The target is a DUF1840 domain-containing protein from Burkholderiales bacteria. Its binding site is made mostly of strands and loops, bringing residues near the start of the chain together with a middle segment and the C-terminal end.

The target sequence is: MLYRFKSQASADVVMLEPSARHLLEIIGKRPGAPGVITVDQMPAAISALEAAVASEAKMANHGNHDAHAVEDHDARAEQEHVSLHQRVTPLLHMLKESHGEGKDIVWGT

The binder is a 115-residue nanobody, which starts as: QLQLVESGGGLVQAGGSMRLSCAASRNIFSDDVGWHRQAPGKQRELVAKILFEYTSYADSVKGRFTISRDNTKNTVYLQMNSLKVEDTAVYYCAAYDYVVKRDYWGQGTQVTVSS

A model of the two together, with the target as the first chain:
Amino acid sequence: MLYRFKSQASADVVMLEPSARHLLEIIGKRPGAPGVITVDQMPAAISALEAAVASEAKMANHGNHDAHAVEDHDARAEQEHVSLHQRVTPLLHMLKESHGEGKDIVWGT
Amino acid sequence: QLQLVESGGGLVQAGGSMRLSCAASRNIFSDDVGWHRQAPGKQRELVAKILFEYTSYADSVKGRFTISRDNTKNTVYLQMNSLKVEDTAVYYCAAYDYVVKRDYWGQGTQVTVSS
């Protein structure tokens, strides 16, 4: 299932449901449709996403010290992993553009 | 494809009340719906808007005007209380459709506030 975020200020942002649920939970929005991020809510939403990205980056740096054996590299290499930073970037840009133009963000319309 | 029809305008004395209606040709719960007004020689201005449960108002009308919606009738209302001569304008209902990315406007209804 895809979520489609819309704003008068920008192009749509589309993502898979698990990613959208995660980002909405970070922002403090209930997953599900329909929903809105109002202009007044956008500064807090931006800050929450940026804080979550910073937290993930700190954890990633902590894990880089382990030079463990990777006997099953092929199975792990077949997994697609997209960092939180990569997943938030399109929505974060939409939030900043929408806040700057005073336009709400909606989904489930 | 969305049609909006305003009604309820007319002449009213200062300090009086009036309720405008905007009937839509389909459900508009998920549309960004607002009332705008344009006085002679002035630019059109947003007066009130509603989207889902969220409402907002221009500073000049806060505490005097209330926007509301009846989804069973596909109708948005503007209750105007404590009217002033400066509220005299043509009032337009407008909706932004997030699916087709278009604005739709009604033809407007005249509100005249006499002193």

Every structure and binding effect here comes from computation, so treat them as plausible guesses, not measurements. Residues are numbered sequentially along each chain, not by an antibody scheme. Each mutant is made from the best design so far, the reference, and compared with it.

How does Phe52Tyr change affinity for the target? It probably leaves it unchanged. In the binder's CDR2 loop, either ring rests against target Pro34, Gly35, Val36 and Val106. The added hydroxyl seems to offer this largely nonpolar patch little, and Phe52 stays.

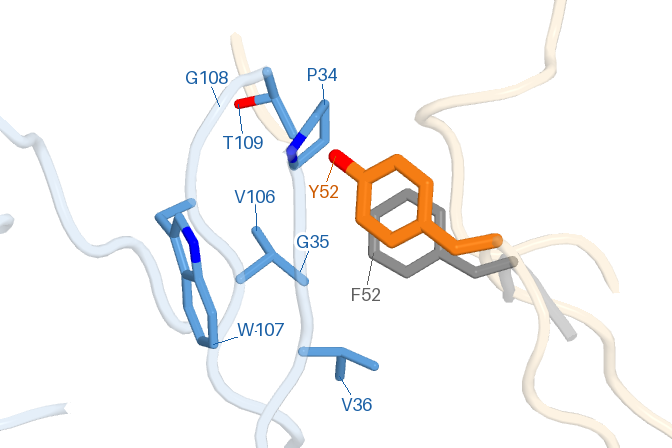
Phe52Tyr beside target Pro34, Gly35, Val36 and Val106, with the old side chain gray, the new one orange and target residues blue. The close-ups each come from a single predicted structure, whose polar contacts are dashed; the description keeps to bonds found in a majority of the models.

Is it true that Phe52Ser would leave binding unaffected? No, binding is predicted to drop. The mutant has no reliable bound arrangement, but small, polar serine presumably cannot cover the patch as the ring does.

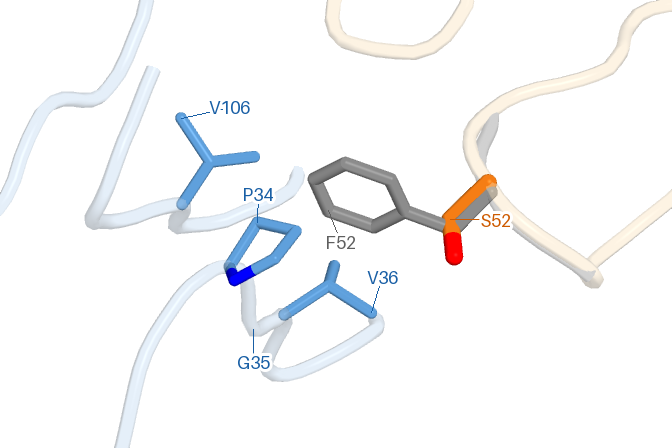
Phe52Ser overlaid on the reference pose, with target Pro34, Gly35, Val36 and Val106.

True or false: would Lys49Asn outperform the reference? False, it is expected to underperform. Lys49 in CDR2 forms a salt bridge with target Asp104. Asparagine is shorter and neutral, so losing that charge pair may be why the mutant's placement becomes uncertain.

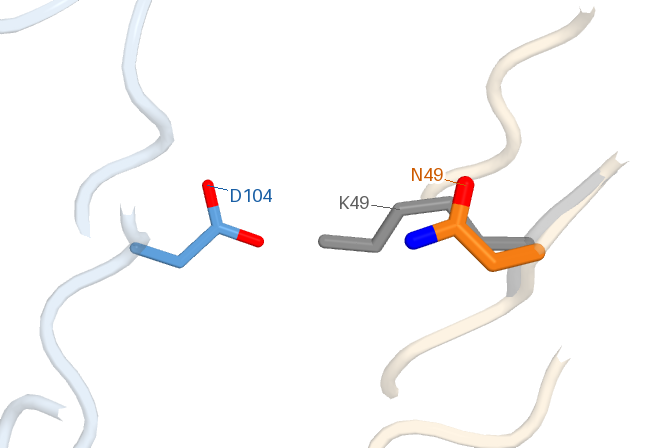
Lys49Asn overlaid on the reference pose, with target Asp104.

Does Tyr98Asn compromise binding? Yes, according to the prediction. Tyr98 in CDR3 lies against target Lys6 and Val106, with a backbone hydrogen bond to Lys6. Asparagine lacks the broad ring that probably seats this loop, and no dependable complex emerges.

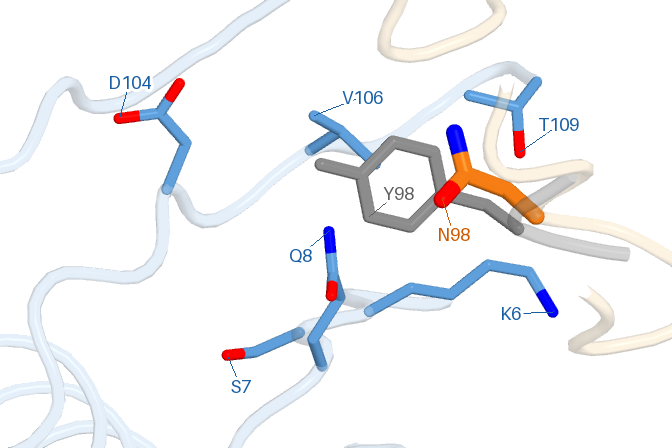
Tyr98Asn overlaid on the reference pose, near target Lys6 and Val106.

After Leu51Ile, how well does the nanobody bind? Probably better than before. Leucine at this CDR2 position touches target Asp104 and Val106, while isoleucine touches only Val106. Branching closer to the backbone may suit the local shape, though the contacts alone don't explain the gain. This mutant becomes the reference.

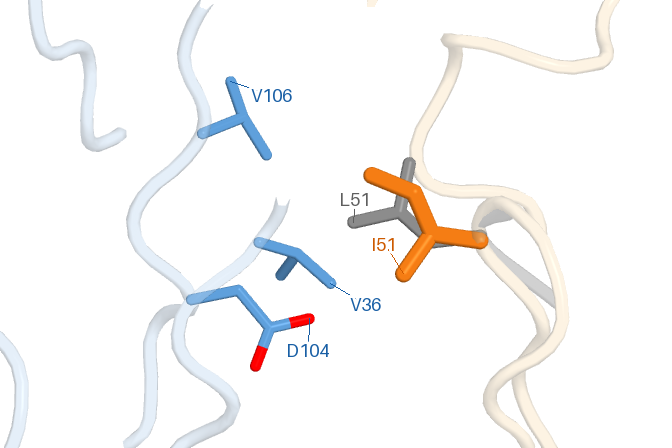
Leu51Ile with target Val36, Asp104 and Val106.

If the binder carried Ser30Tyr, would binding get stronger? No, it is predicted to weaken sharply. Ser30 in CDR1 sits against target Thr109. With tyrosine the binding geometry is uncertain, perhaps because a large ring has too little room there.

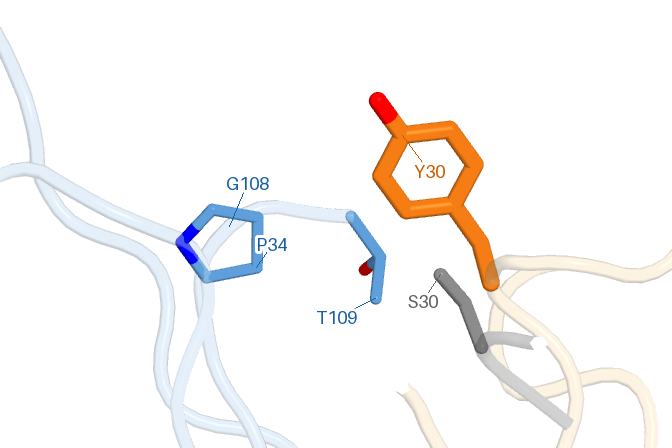
Ser30Tyr with target Pro34, Gly108 and Thr109.

How does Tyr98Arg change affinity? It probably lowers it a great deal. The swap removes the ring lying on target Lys6 and Val106 and brings in a positive charge that could repel the lysine. The mutant cannot be placed reliably.

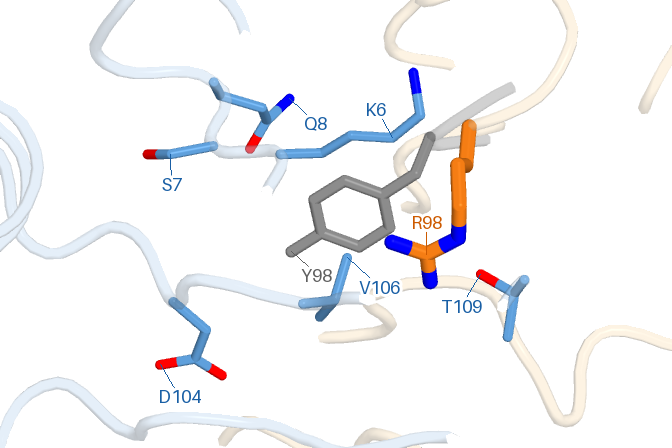
Tyr98Arg with target Lys6, Val106 and their neighbors.

Is it true that Phe52Ser would leave binding unaffected now that Ile51 is present? No, predicted binding falls steeply. Again there is no convincing complex, which suggests that the neighboring isoleucine cannot make up for the ring's nonpolar contacts.

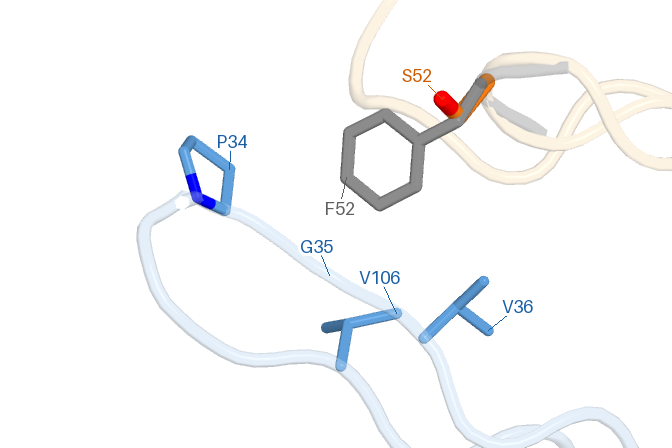
Phe52Ser overlaid on the Ile51 reference pose, with target Pro34, Gly35, Val36 and Val106.

True or false: would Phe52Asn beat the reference? False, it is expected to do far worse. Asparagine is larger than serine, but its polar amide is probably still a poor match for the target's proline and valines. Where this mutant would sit remains unclear.

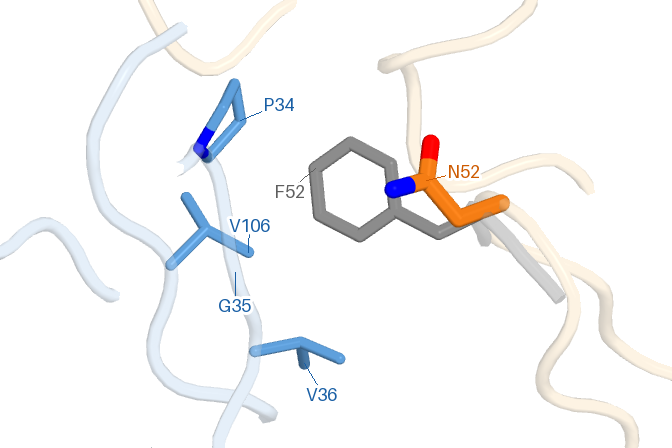
Phe52Asn overlaid on the reference pose, with target Pro34, Gly35, Val36 and Val106.

Does Tyr96Asn compromise binding? No, it roughly matches the reference in the prediction. Either side chain at this CDR3 position meets target Gln8. Elsewhere, binder Phe29, Phe52 and Tyr98 pick up contacts with target Pro34, Thr109 and Ser7, respectively. These bring no clear benefit, so Tyr96 stays.

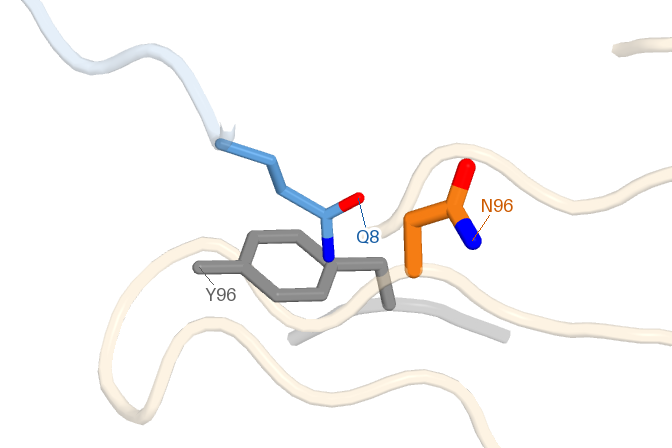
Tyr96Asn with target Gln8.

After Val99Asp, how well does the nanobody bind? Probably far better than before. Val99 in CDR3 only grazes target Lys6, whereas aspartate forms a salt bridge with it and a hydrogen bond to target Thr109. Binder Phe52 and Tyr98 also reach Thr109, and binder Phe29 meets target Pro34. Giving the lysine an oppositely charged partner likely drives the gain, and the swap joins Ile51 in the reference.

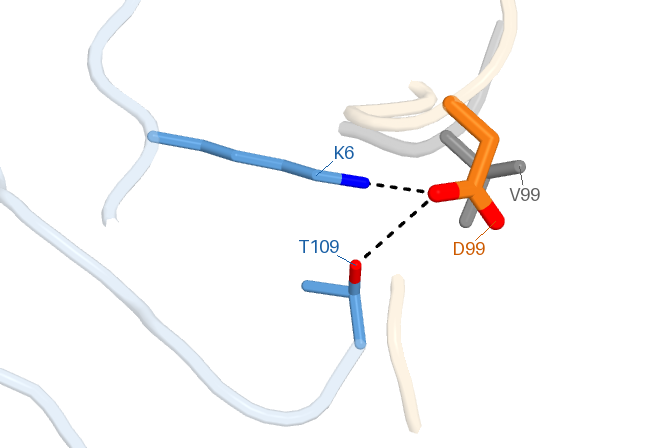
Val99Asp with target Lys6 and Thr109.

If this new reference carried Tyr96Asn, would binding get stronger? No, this time it is predicted to weaken. The contact with target Gln8 survives, and binder Ile51, Phe52 and Lys101 gain contacts with target Val36, Val106 and the Ser7 backbone, respectively. However, target Thr109 loses both its packing against binder Tyr98 and its hydrogen bond with Asp99. A previously harmless swap may now cost something because it disturbs interactions that arrived with the aspartate.

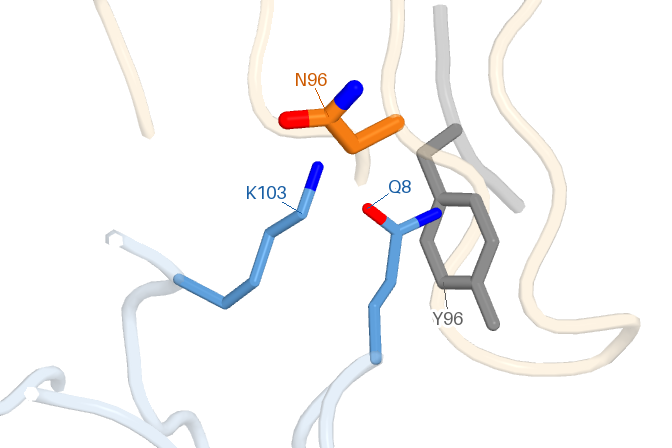
Tyr96Asn with target Gln8 and Lys103.

How does Tyr54Phe change affinity? It probably stays about the same. Both rings at this CDR2 position lie against target Gly35 and Val36, so the hydroxyl looks dispensable. Binder Phe52 adds a contact with target Gly108, but the reference keeps Tyr54.

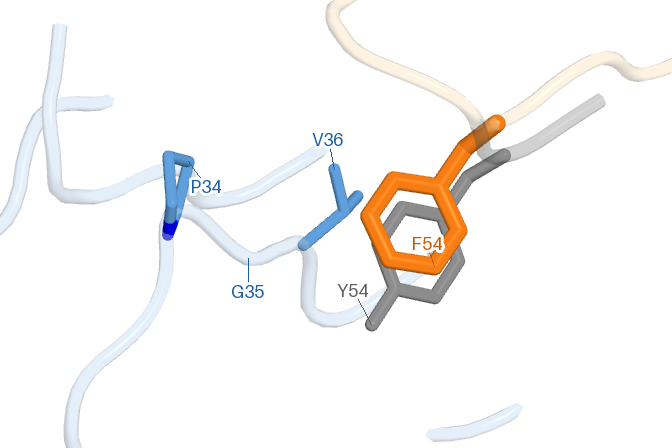
Tyr54Phe with target Pro34, Gly35 and Val36.

Is it true that Tyr98Glu would leave binding unaffected? No, a large drop is predicted. Tyr98 now rests on target Lys6, Val106 and Thr109. Glutamate might seem a natural partner for the lysine, yet it yields no trustworthy complex. Charge apparently cannot stand in for the ring's packing.

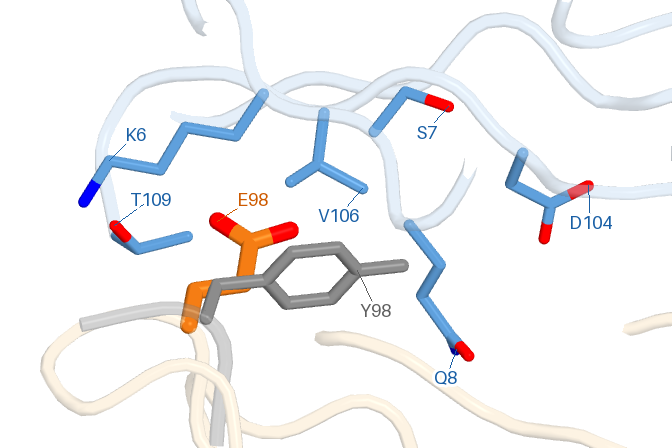
Tyr98Glu overlaid on the reference pose, near target Lys6, Val106 and Thr109.

True or false: would Asp32Phe outperform the reference? False, the two are expected to tie. Asp32 in CDR1 holds a negative charge near the equally negative target Asp104. Phenylalanine removes that charge but only brushes target Gln8, and binder Ile51 loses touch with target Val106. The effects may cancel, and the swap is not kept.

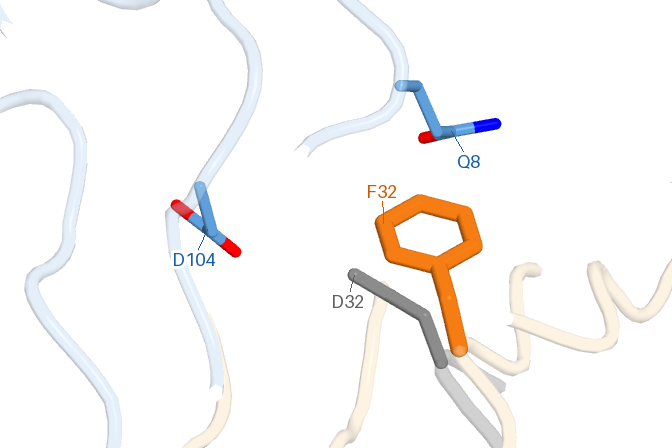
Asp32Phe with target Gln8 and Asp104.

Does Asp32Asn compromise binding? No, it is a predicted improvement. Asparagine has nearly the shape of aspartate, but its neutral amide donates a hydrogen bond to target Asp104, plausibly turning repulsion into attraction. Binder Phe52 regains target Val106 and binder Asp103 hydrogen-bonds to target Gln8, while binder Phe29 leaves target Pro34. This mutant becomes the reference.

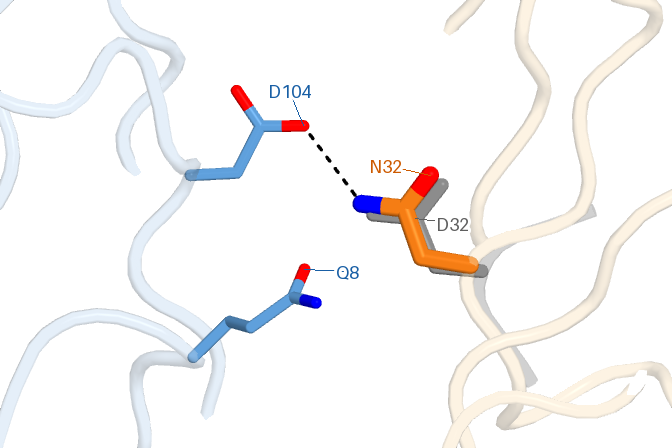
Asp32Asn with target Gln8 and Asp104.

After Ser30Asn, how well does the nanobody bind? Probably about as well as before. Asparagine keeps serine's contact with target Thr109, although binder Tyr98 loses its own. The position seems to accept a modest increase in size, but with no advantage Ser30 stays.

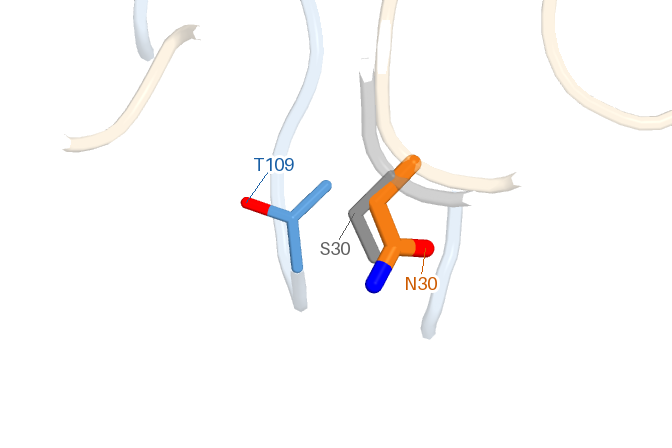
Ser30Asn with target Thr109.

If the binder carried Tyr96Thr, would binding get stronger? No, it is expected to stay about the same. Threonine still meets target Gln8, binder Lys101 gains packing and a hydrogen bond at target Ser7, and binder Phe52 trades target Val106 for Gly108. A ring appears optional at position 96, though the reference retains it.

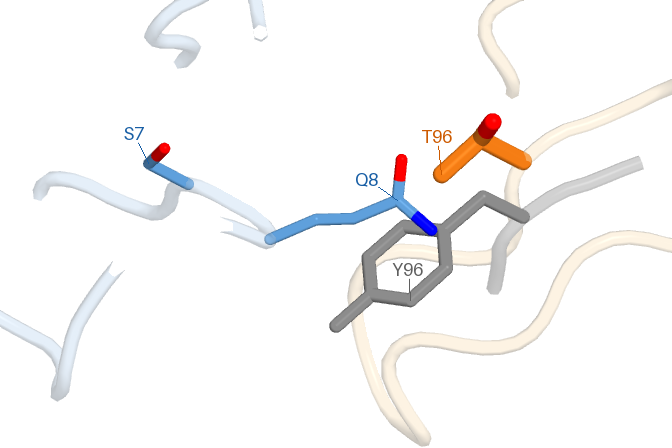
Tyr96Thr with target Ser7 and Gln8.

How does Tyr98Ala change affinity? It probably lowers it severely. A lone methyl group is unlikely to span target Lys6, Val106 and Thr109 as tyrosine does, and the mutant's position on the target is unresolved.

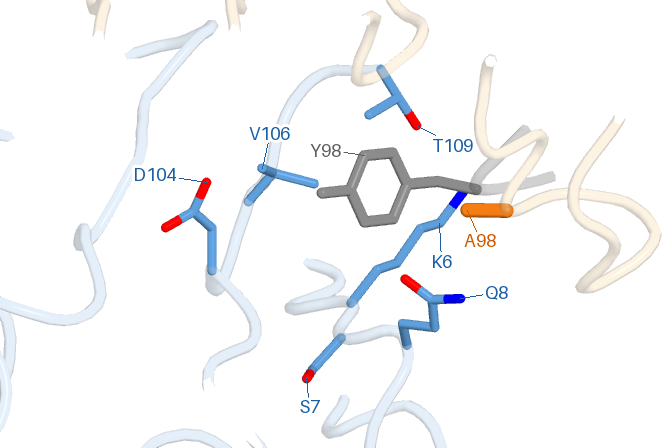
Tyr98Ala overlaid on the reference pose, near target Lys6, Val106 and Thr109.

The best design overall combines Leu51Ile, Val99Asp and Asp32Asn. Its interface is modelled with confidence, and it is predicted to bind far better than the start.

Its sequence is: QLQLVESGGGLVQAGGSMRLSCAASRNIFSDNVGWHRQAPGKQRELVAKIIFEYTSYADSVKGRFTISRDNTKNTVYLQMNSLKVEDTAVYYCAAYDYDVKRDYWGQGTQVTVSS

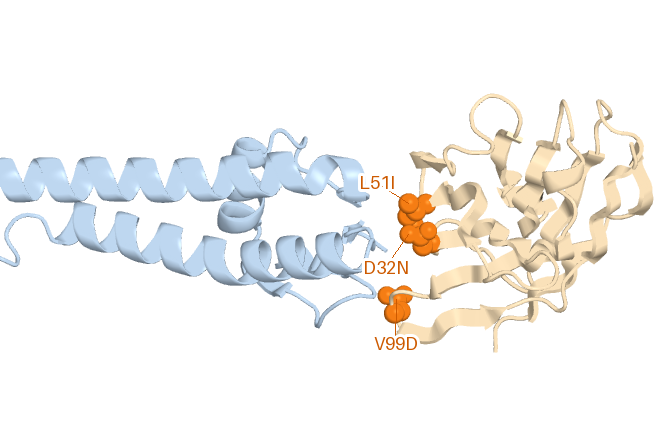
The whole final complex, with the target pale blue, the binder pale orange and the side chains that differ from the start as orange spheres.

So what does this target want? The predictions favor two aromatic anchors on the binder. Position 52 takes phenylalanine or tyrosine over the patch around target Pro34, Gly35 and Val106. Position 98 prefers tyrosine, against target Lys6, Val106 and Thr109, to every replacement tried. Around these rings, the predictions favor matched polar partners: binder Lys49 and Asn32 for target Asp104, and binder Asp99 for target Lys6 and Thr109. Binder Lys101 also pairs with target Asp12, though no swap tests its contribution.

Elsewhere on the binder, isoleucine is favored over leucine at 51, either tyrosine or phenylalanine serves at 54, and 96 accepts threonine. The changes predicted to hurt are replacing the anchors with small, polar or charged side chains, removing the lysine at 49, putting a bulky ring at 30 and combining Asn96 with Asp99. A negative charge at 32, facing target Asp104, also looks best avoided.